# Design review: a minibinder against an NlpC/P60 domain protein

The target was an NlpC/P60 domain-containing protein from Methylobacteriaceae, and the sequence used may be only one domain of it. The site comprised a nonpolar patch bordered by charged residues, an extended segment that paired with a binder strand, and a largely hydrophobic helical stretch.

Target sequence: MIKTDGLLGLEFEHGVNDCYSLMRRFYAMNFGIDVPDLARPDSWWDKDAHGKSLNLYLDHYAWAGFGLVHGRPQDWLPGDVILMAIRSEVANHGAILLPRGQILHHFLGALSQIEPYSRPLWRDTTVAVLRHPQVDGTKFLQETEIDAMELVPQRIRDMIEDARQGTLDV

Starting binder sequence: MNLKKGEAEFDADDEGIRYKMYFEYEEAEDPNIIEAIVNVTEVDEDGNIEHRAYKARPPKDLFKFMLKRFEKVENE

This is the structural model for those sequences.
């Protein structure tokens, strides 16, 4: 069971209660994983006086112990970290995917909260997804018994039925 | 008892649905499946994500069909 006690309703504070610190607390609480803290200036994603933005999350995810998830949303699992670039040239926000398409996150200027990932603001700004190799997100799914033939696409079901009847033309 | 583990993944027809199957089977000349867990991830047109996990035991002919189409993941 995923635990969120004490993670919701927190006031935002740069470097103390932000999306990264929320992720660190979540990973410690649910997985016993101590994700290293990342030094980050306030508003590090904004351009500095020289027109440069720090790309902290995408430059340092491997150091923090994460790998990239390649593929489509169909390949994502609970526990994955969704990185977003919101009014930013670089990824500046991260959210933790929960079961049932929810995210746990701490957006700038808001209380930490759980909400649907499917809102356009989150979907349209996603730039990467991360996964920690020690996390198996499938363990948070409740198993239901089902007849395997009900899961099989009709195309495959038809092929099996044809083979059973011995009616395949060559 | 020669227990083996395999996995396979494939898309459903015409939908944003991904199947990922994990199965444990007894390796033999006529292999028998012991257990299969099928994870289904569905993403609808509005971007809603649903994860479902099923405990499913395929009939032997379906299992043999799937086994021929998969790269086995052997414990290494």
């Amino acid at each position: 069971m995923i635990k969120t006690d004490g993670l919701l309703g927190l006031e935002f504070e740069h470097g103390v209660n932000d999306c990264y610190s929320l992720m660190r607390r979540f990973y410690a609480m649910n997985f016993g994983i101590d994700v290293p803290d990342l030094a980050r200036p306030d508003s590090w994603w904004d351009k500095d006086a020289h027109g440069k933005s720090l790309n902290l999350y995408l430059d340092h995810y491997a150091w923090a112990g994460f790998g990239l998830v390649h593929g489509r949303p169909q390949d994502w699992l609970p526990g994955d970290v969704i990185l977003m670039a919101i009014r930013s040239e670089v990824a500046n926000h991260g959210a933790i995917l929960l079961p049932r398409g929810q995210i746990l996150h701490h957006f700038l200027g808001a209380l930490s909260q759980i909400e649907p990932y499917s809102r356009p603001l989150w979907r349209d700004t996603t730039v990467a997804v991360l996964r920690h190799p020690q996390v198996d997100g499938t363990k948070f799914l409740q198993e239901t018994e089902i007849d395997a033939m009900e899961l099989v696409p009709q195309r495959i079901r038809d092929m099996i039925e044809d083979a059973r009847q011995g009616t395949l033309d060559v | 008892m020669n227990l083996k583990k395999g996995e396979a993944e494939f898309d459903a027809d015409d939908e944003g649905i991904r199947y990922k199957m994990y199965f444990e089977y007894e390796e033999a000349e006529d292999p028998n499946i012991i257990e299969a867990i099928v994870n289904v991830t569905e993403v609808d047109e509005d971007g809603n994500i649903e994860h479902r996990a099923y405990k499913a035991r395929p009939p032997k002919d379906l299992f043999k069909f799937m086994l021929k189409r998969f790269e086995k993941v052997e414990n290494e």

The 76-residue binder laid its fourth strand across target W76, L77 and P78, then along target T144 and I146. Its helix faced target I156, M159 and I160. All structures and outcomes here were predicted by a model, and none was tested in an experiment.

## 1. A53R

Binder A53, in the fourth strand, lay against target L141 and E143 and paired its backbone with T144. Predicted binding was stronger for A53R than for the starting design, and the mutation was kept.

Arginine retained those contacts, adding a salt bridge to target E143 and a hydrogen bond to T138. Its long, charged side chain probably helped by reaching partners unavailable to alanine.

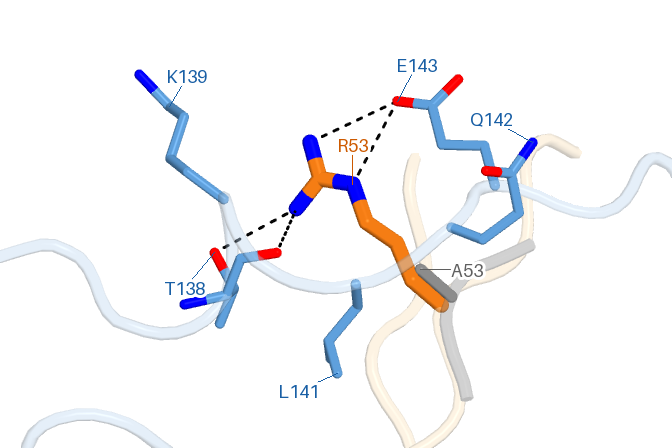
A53R near target T138, L141 and E143, with the old side chain in gray, the new one in orange and target residues in blue. Dashes in these pictures mark polar contacts in a single prediction; the text counts only contacts that most of the models share.

## 2. H51F+F65A

Binder H51, in the fourth strand, hydrogen-bonded to the backbone of target W76 and touched L77, P78 and L141. Binder F65, in the helix, met target I156 and I160. With H51F+F65A installed, the mutant was predicted to be an inferior binder and was dropped.

F51 made broad nonpolar contact, including with target L97, but could not form the hydrogen bond. A65 only grazed target I160. Either loss could have been responsible.

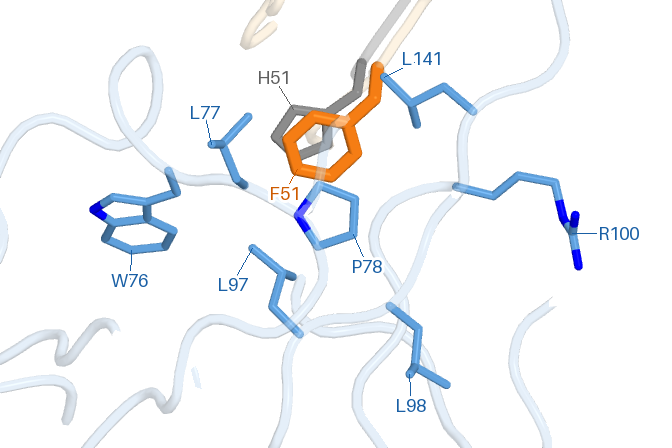
H51F among target W76, L77, P78, L97 and L141.

## 3. E15H+H51V

Binder E15 sat in a loop with no lasting target contact, while H51 bonded to the target W76 backbone. With E15H+H51V, modelled association seemed to deteriorate sharply, and the pair was discarded.

The mutant could not be placed reliably on the target. Short, nonpolar valine would lack histidine's reach and hydrogen bond, but a contribution from E15H could not be excluded.

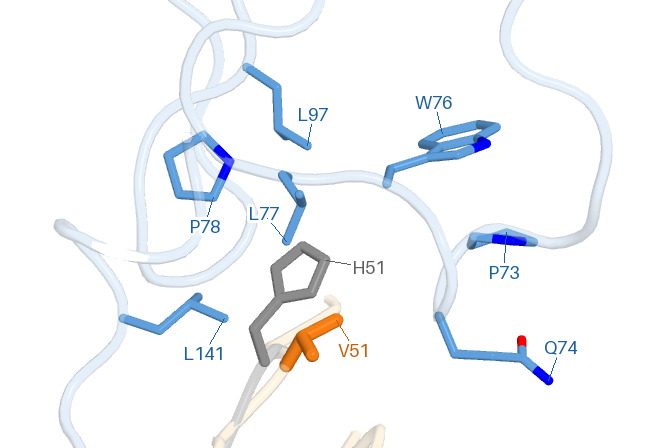
H51V beside target W76, L77, P78 and L141.

## 4. H51Q

This mutant changed only binder H51, in its niche among target W76, L77, P78 and L141. The model suggested that H51Q left affinity lower than before, so histidine stayed.

Glutamine touched only target L141, and binder N39 lost contact with target T138. Hydrogen-bonding capacity alone was apparently insufficient: the histidine ring probably both filled the niche and aimed its polar group at the backbone.

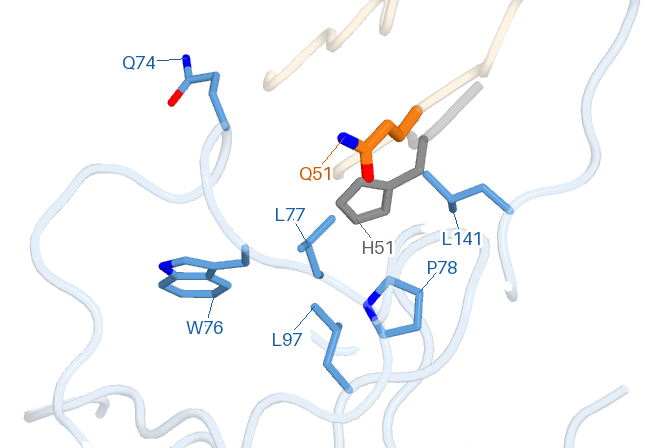
H51Q with target W76, L77, P78 and L141.

## 5. R18S

Binder R18, in the second strand, formed a salt bridge with target D75, rested on Q74 and lay near the like-charged R72. R18S probably impaired binding, according to the model, and was not kept.

Serine still touched target Q74, while binder R69 now approached target R155, another positive charge. Losing the salt bridge may have outweighed any relief from repulsion by R72.

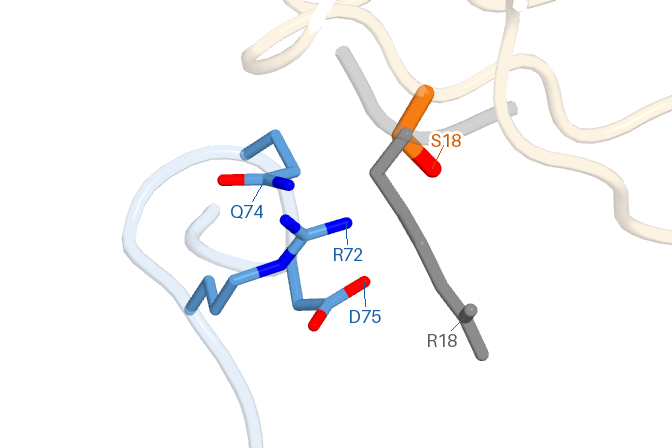
R18S near target R72, Q74 and D75.

## 6. I49T

Binder I49, in the fourth strand, nestled against target W76 and Y117 and paired its backbone with G101. The I49T mutation severely compromised predicted affinity and was rejected.

No dependable bound structure emerged. Threonine is branched like isoleucine but smaller and polar, so it likely suited this aromatic surface poorly.

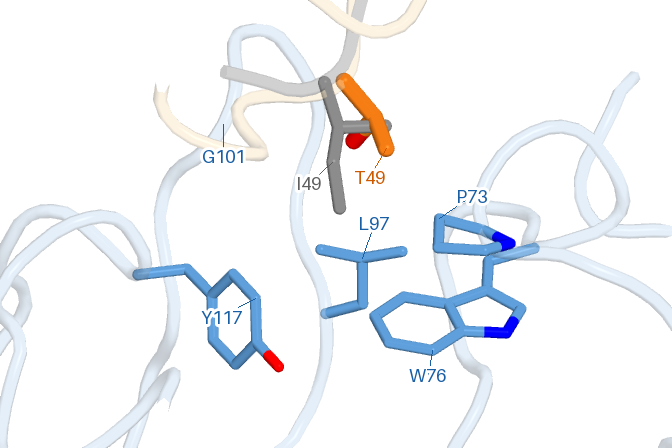
I49T beside target W76, G101 and Y117.

## 7. R69V

Binder R69, in the helix, had no consistent target partner. Against the best design so far, R69V gave far stronger predicted binding, and it joined A53R.

Valine settled against target M159 and I160, a hydrophobic surface that probably favored it over a charged side chain. The pose also shifted: binder E9 engaged target R72 and Q74, and binder F10 reached target V152, while binder D11 and R18 lost their salt bridges. The gain may therefore have extended beyond local packing.

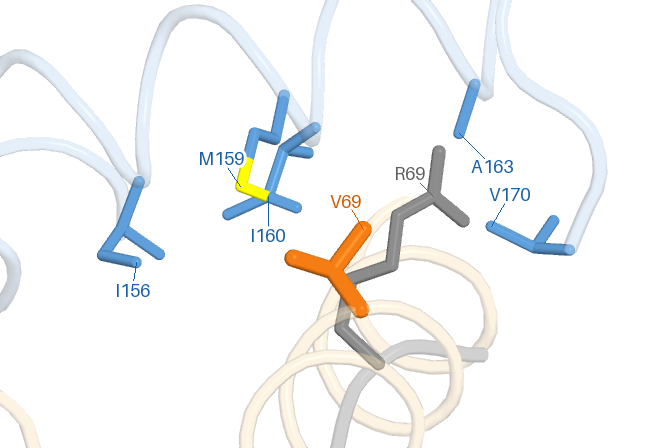
R69V near target I156, M159 and I160, with the old binder laid onto the new pose.

## 8. A12F+F65I

Binder A12, in the first strand, only brushed target P153, and binder F65 now lay against target A163 and R164. With A12F+F65I installed, the mutant was predicted to be a superior binder, and both mutations were carried forward.

F12 covered target P153 and I156, while I65 kept the same partners as F65. Binder D11 also replaced E9 in the salt bridge to target R72. Added hydrophobic packing by F12 was a plausible cause, but neither mutation was tried alone.

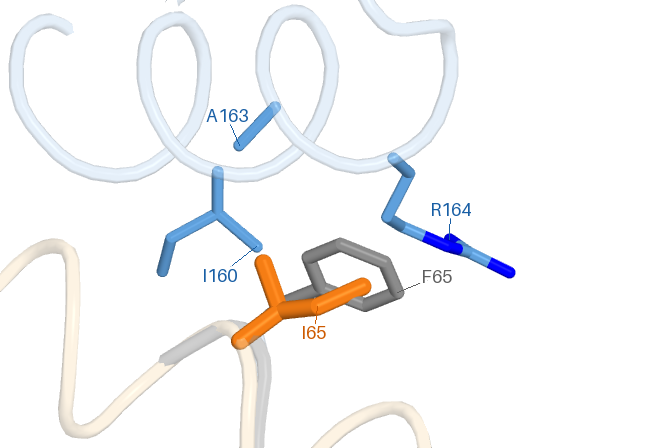
F65I against target I160, A163 and R164.

## 9. N48A

Binder N48, at the start of the fourth strand, hydrogen-bonded to target S118. With N48A, modelled association seemed to hold, and the mutation was not adopted.

Alanine scarcely reached S118. The hydrogen bond apparently added little, as is common when water can satisfy the same groups.

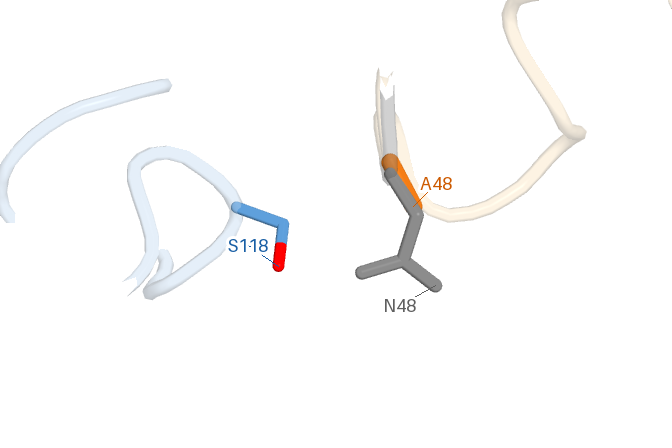
N48A next to target S118.

## 10. M21L

Binder M21, in the second strand, leaned on target V152. The model suggested that M21L left affinity about where it was, so methionine stayed.

Leucine made only faint contact with V152, but binder F23 gained contact with target L151. These small changes may have offset each other.

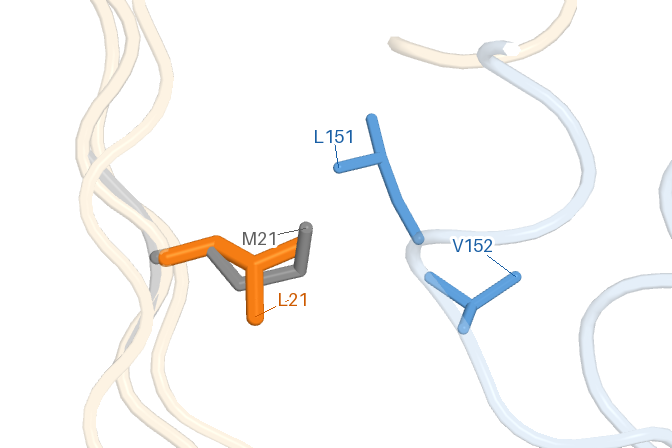
M21L near target L151 and V152.

## 11. H51F+V69L

Binder H51 still bonded to the target W76 backbone within its nonpolar niche, and binder V69 touched target M159 and I160. In the model, H51F+V69L probably impaired binding, and by a wide margin, so neither was kept.

F51 again filled the niche without the hydrogen bond. L69 retained target M159 but lost I160, and several other contacts rearranged. Both mutants containing H51F fared poorly, which cast suspicion on it without isolating its effect.

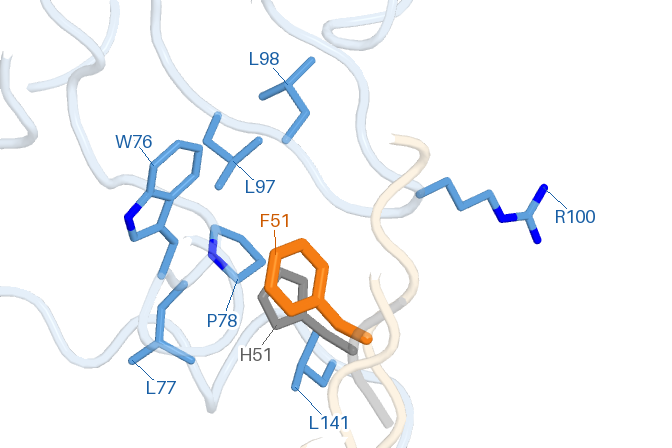
H51F surrounded by target W76, L77, P78, L97 and L141.

## 12. E29K

Binder E29 occupied a loop with no regular target contact. The E29K mutation spared predicted affinity, and the best design so far was unchanged.

Lysine found no partner either, so the charge reversal was probably too remote to matter.

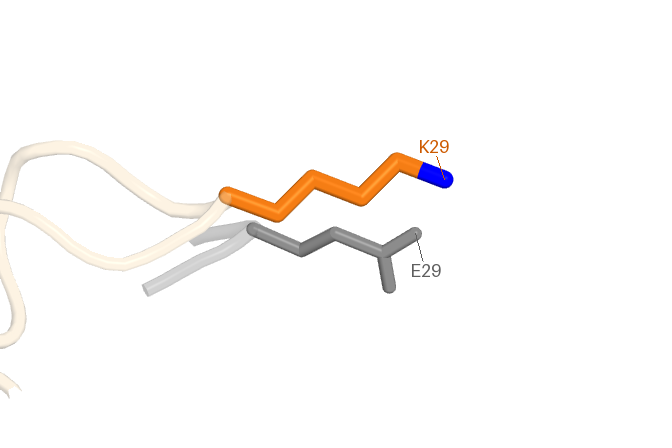
E29K, with no target residue close enough to be drawn.

## 13. D13S

Binder D13, in the first strand, made only glancing contact with target R155. Against the best design so far, D13S gave roughly equivalent predicted binding and was not retained.

Serine was just as marginal a neighbor to R155, suggesting that the negative charge had contributed little.

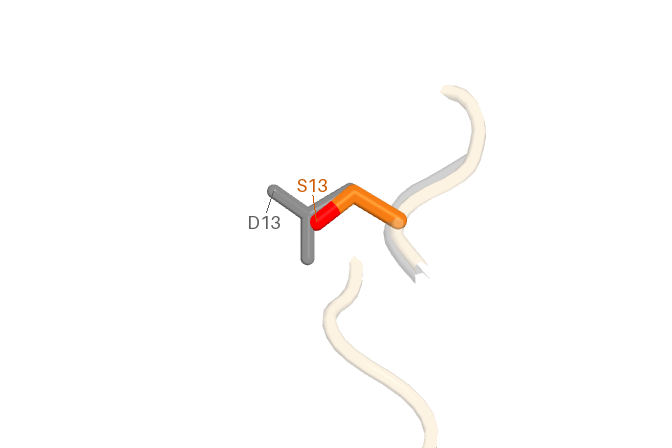
D13S, with no target residue near enough to appear.

## 14. R52E

Binder R52, in the fourth strand, only skimmed target L141. With R52E installed, the mutant was predicted to be an inferior binder and was set aside.

Glutamate made the same slight contact, so local contacts did not explain the result. Elsewhere, binder D11 lost its salt bridge to target R72 while binder R18 gained one to target D75.

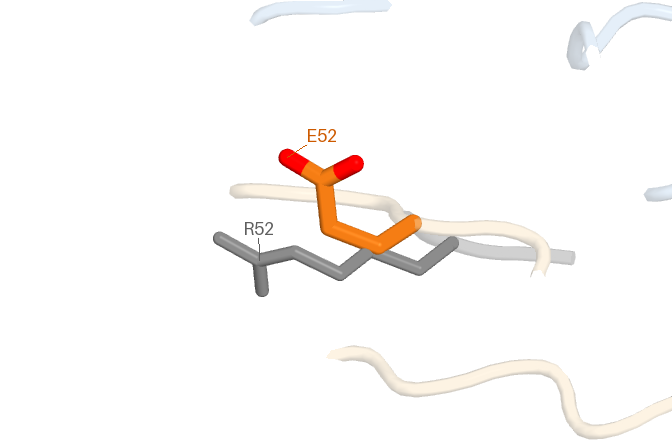
R52E, with no target residue within drawing range.

## 15. D11S+P58I

Binder D11, in the first strand, formed a salt bridge with target R72 but sat near the like-charged D75. Binder P58, in a loop, touched target A148. With D11S+P58I, computed association seemed to hold, and neither was adopted.

S11 disengaged from the target, while I58 stayed on A148. The lost attraction and lost repulsion may have cancelled, although the mutations could also have masked each other.

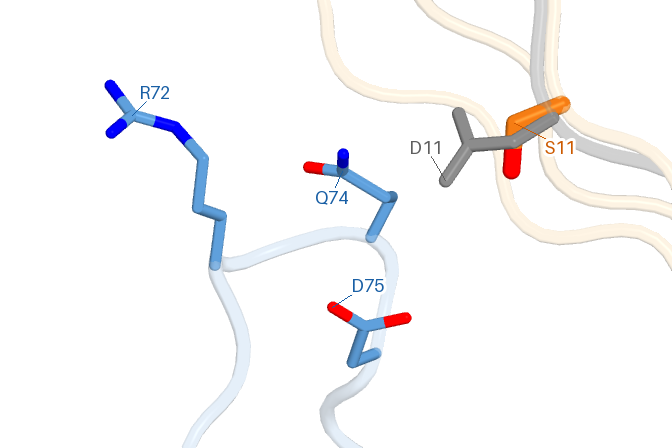
D11S near target R72, Q74 and D75.

## 16. Y19T+E76G

Binder Y19, in the second strand, rested on target P153, and the binder's terminal E76 formed a salt bridge with target R155. The model suggested that Y19T+E76G left affinity essentially unchanged, and the pair was not kept.

Neither replacement held a target contact. Binder F10 and M21 gained packing against target I156 and L151, respectively, which may have compensated.

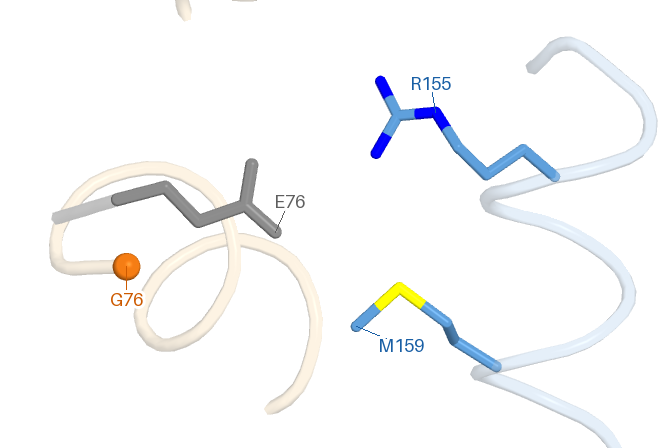
E76G beside target R155 and M159.

## 17. R53Y

Binder R53 formed a salt bridge with target E143, hydrogen-bonded to T138, touched L141 and paired with the T144 backbone, with target K139 close by. R53Y was predicted to impair binding greatly, so arginine stayed.

Tyrosine preserved the packing and added backbone pairing with target Q142, but lost the salt bridge and the T138 hydrogen bond. Alanine had lacked these too, suggesting that arginine's polar interactions mattered more than its bulk.

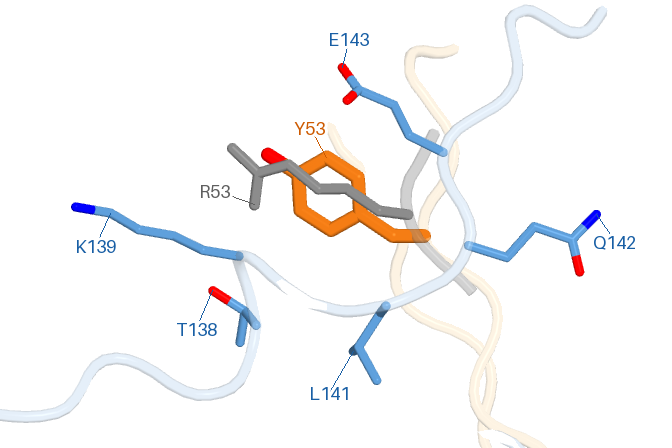
R53Y among target T138, L141, Q142 and E143.

## The final design and what the target favored

The best design overall carried A12F+A53R+F65I+R69V and was predicted to bind far more strongly than the start.

Final binder sequence: MNLKKGEAEFDFDDEGIRYKMYFEYEEAEDPNIIEAIVNVTEVDEDGNIEHRRYKARPPKDLFKIMLKVFEKVENE

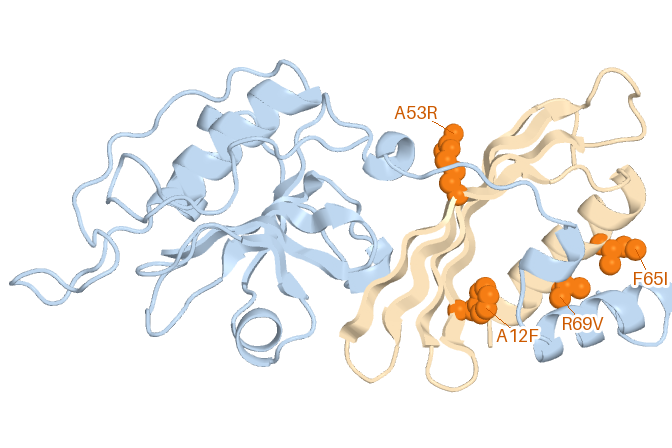
The whole final complex, with the target in pale blue, the binder in pale orange and side chains that differ from the start as orange spheres.

The predictions favored an interface built on the binder's fourth strand, with its backbone paired to the target. Position 49 suited a hydrophobic side chain against target W76 and Y117. Position 51 suited histidine, which combined ring packing with a bond to the target W76 backbone, and position 53 suited arginine, which reached target E143 and T138.

Against the target's helical stretch, the predictions favored nonpolar binder residues, most clearly valine at 69 facing target M159 and I160. Binder F12 and I65 were supported only as a pair. Binder positions 13, 21, 29 and 48 tolerated the single mutations tried, as 11, 19, 58 and 76 did in pairs.

The predictions argued against a small polar residue at binder position 49, replacement of H51 or R53, and arginine at 69. They also disfavored charge reversal at 52 and, in the earlier pose, serine at 18.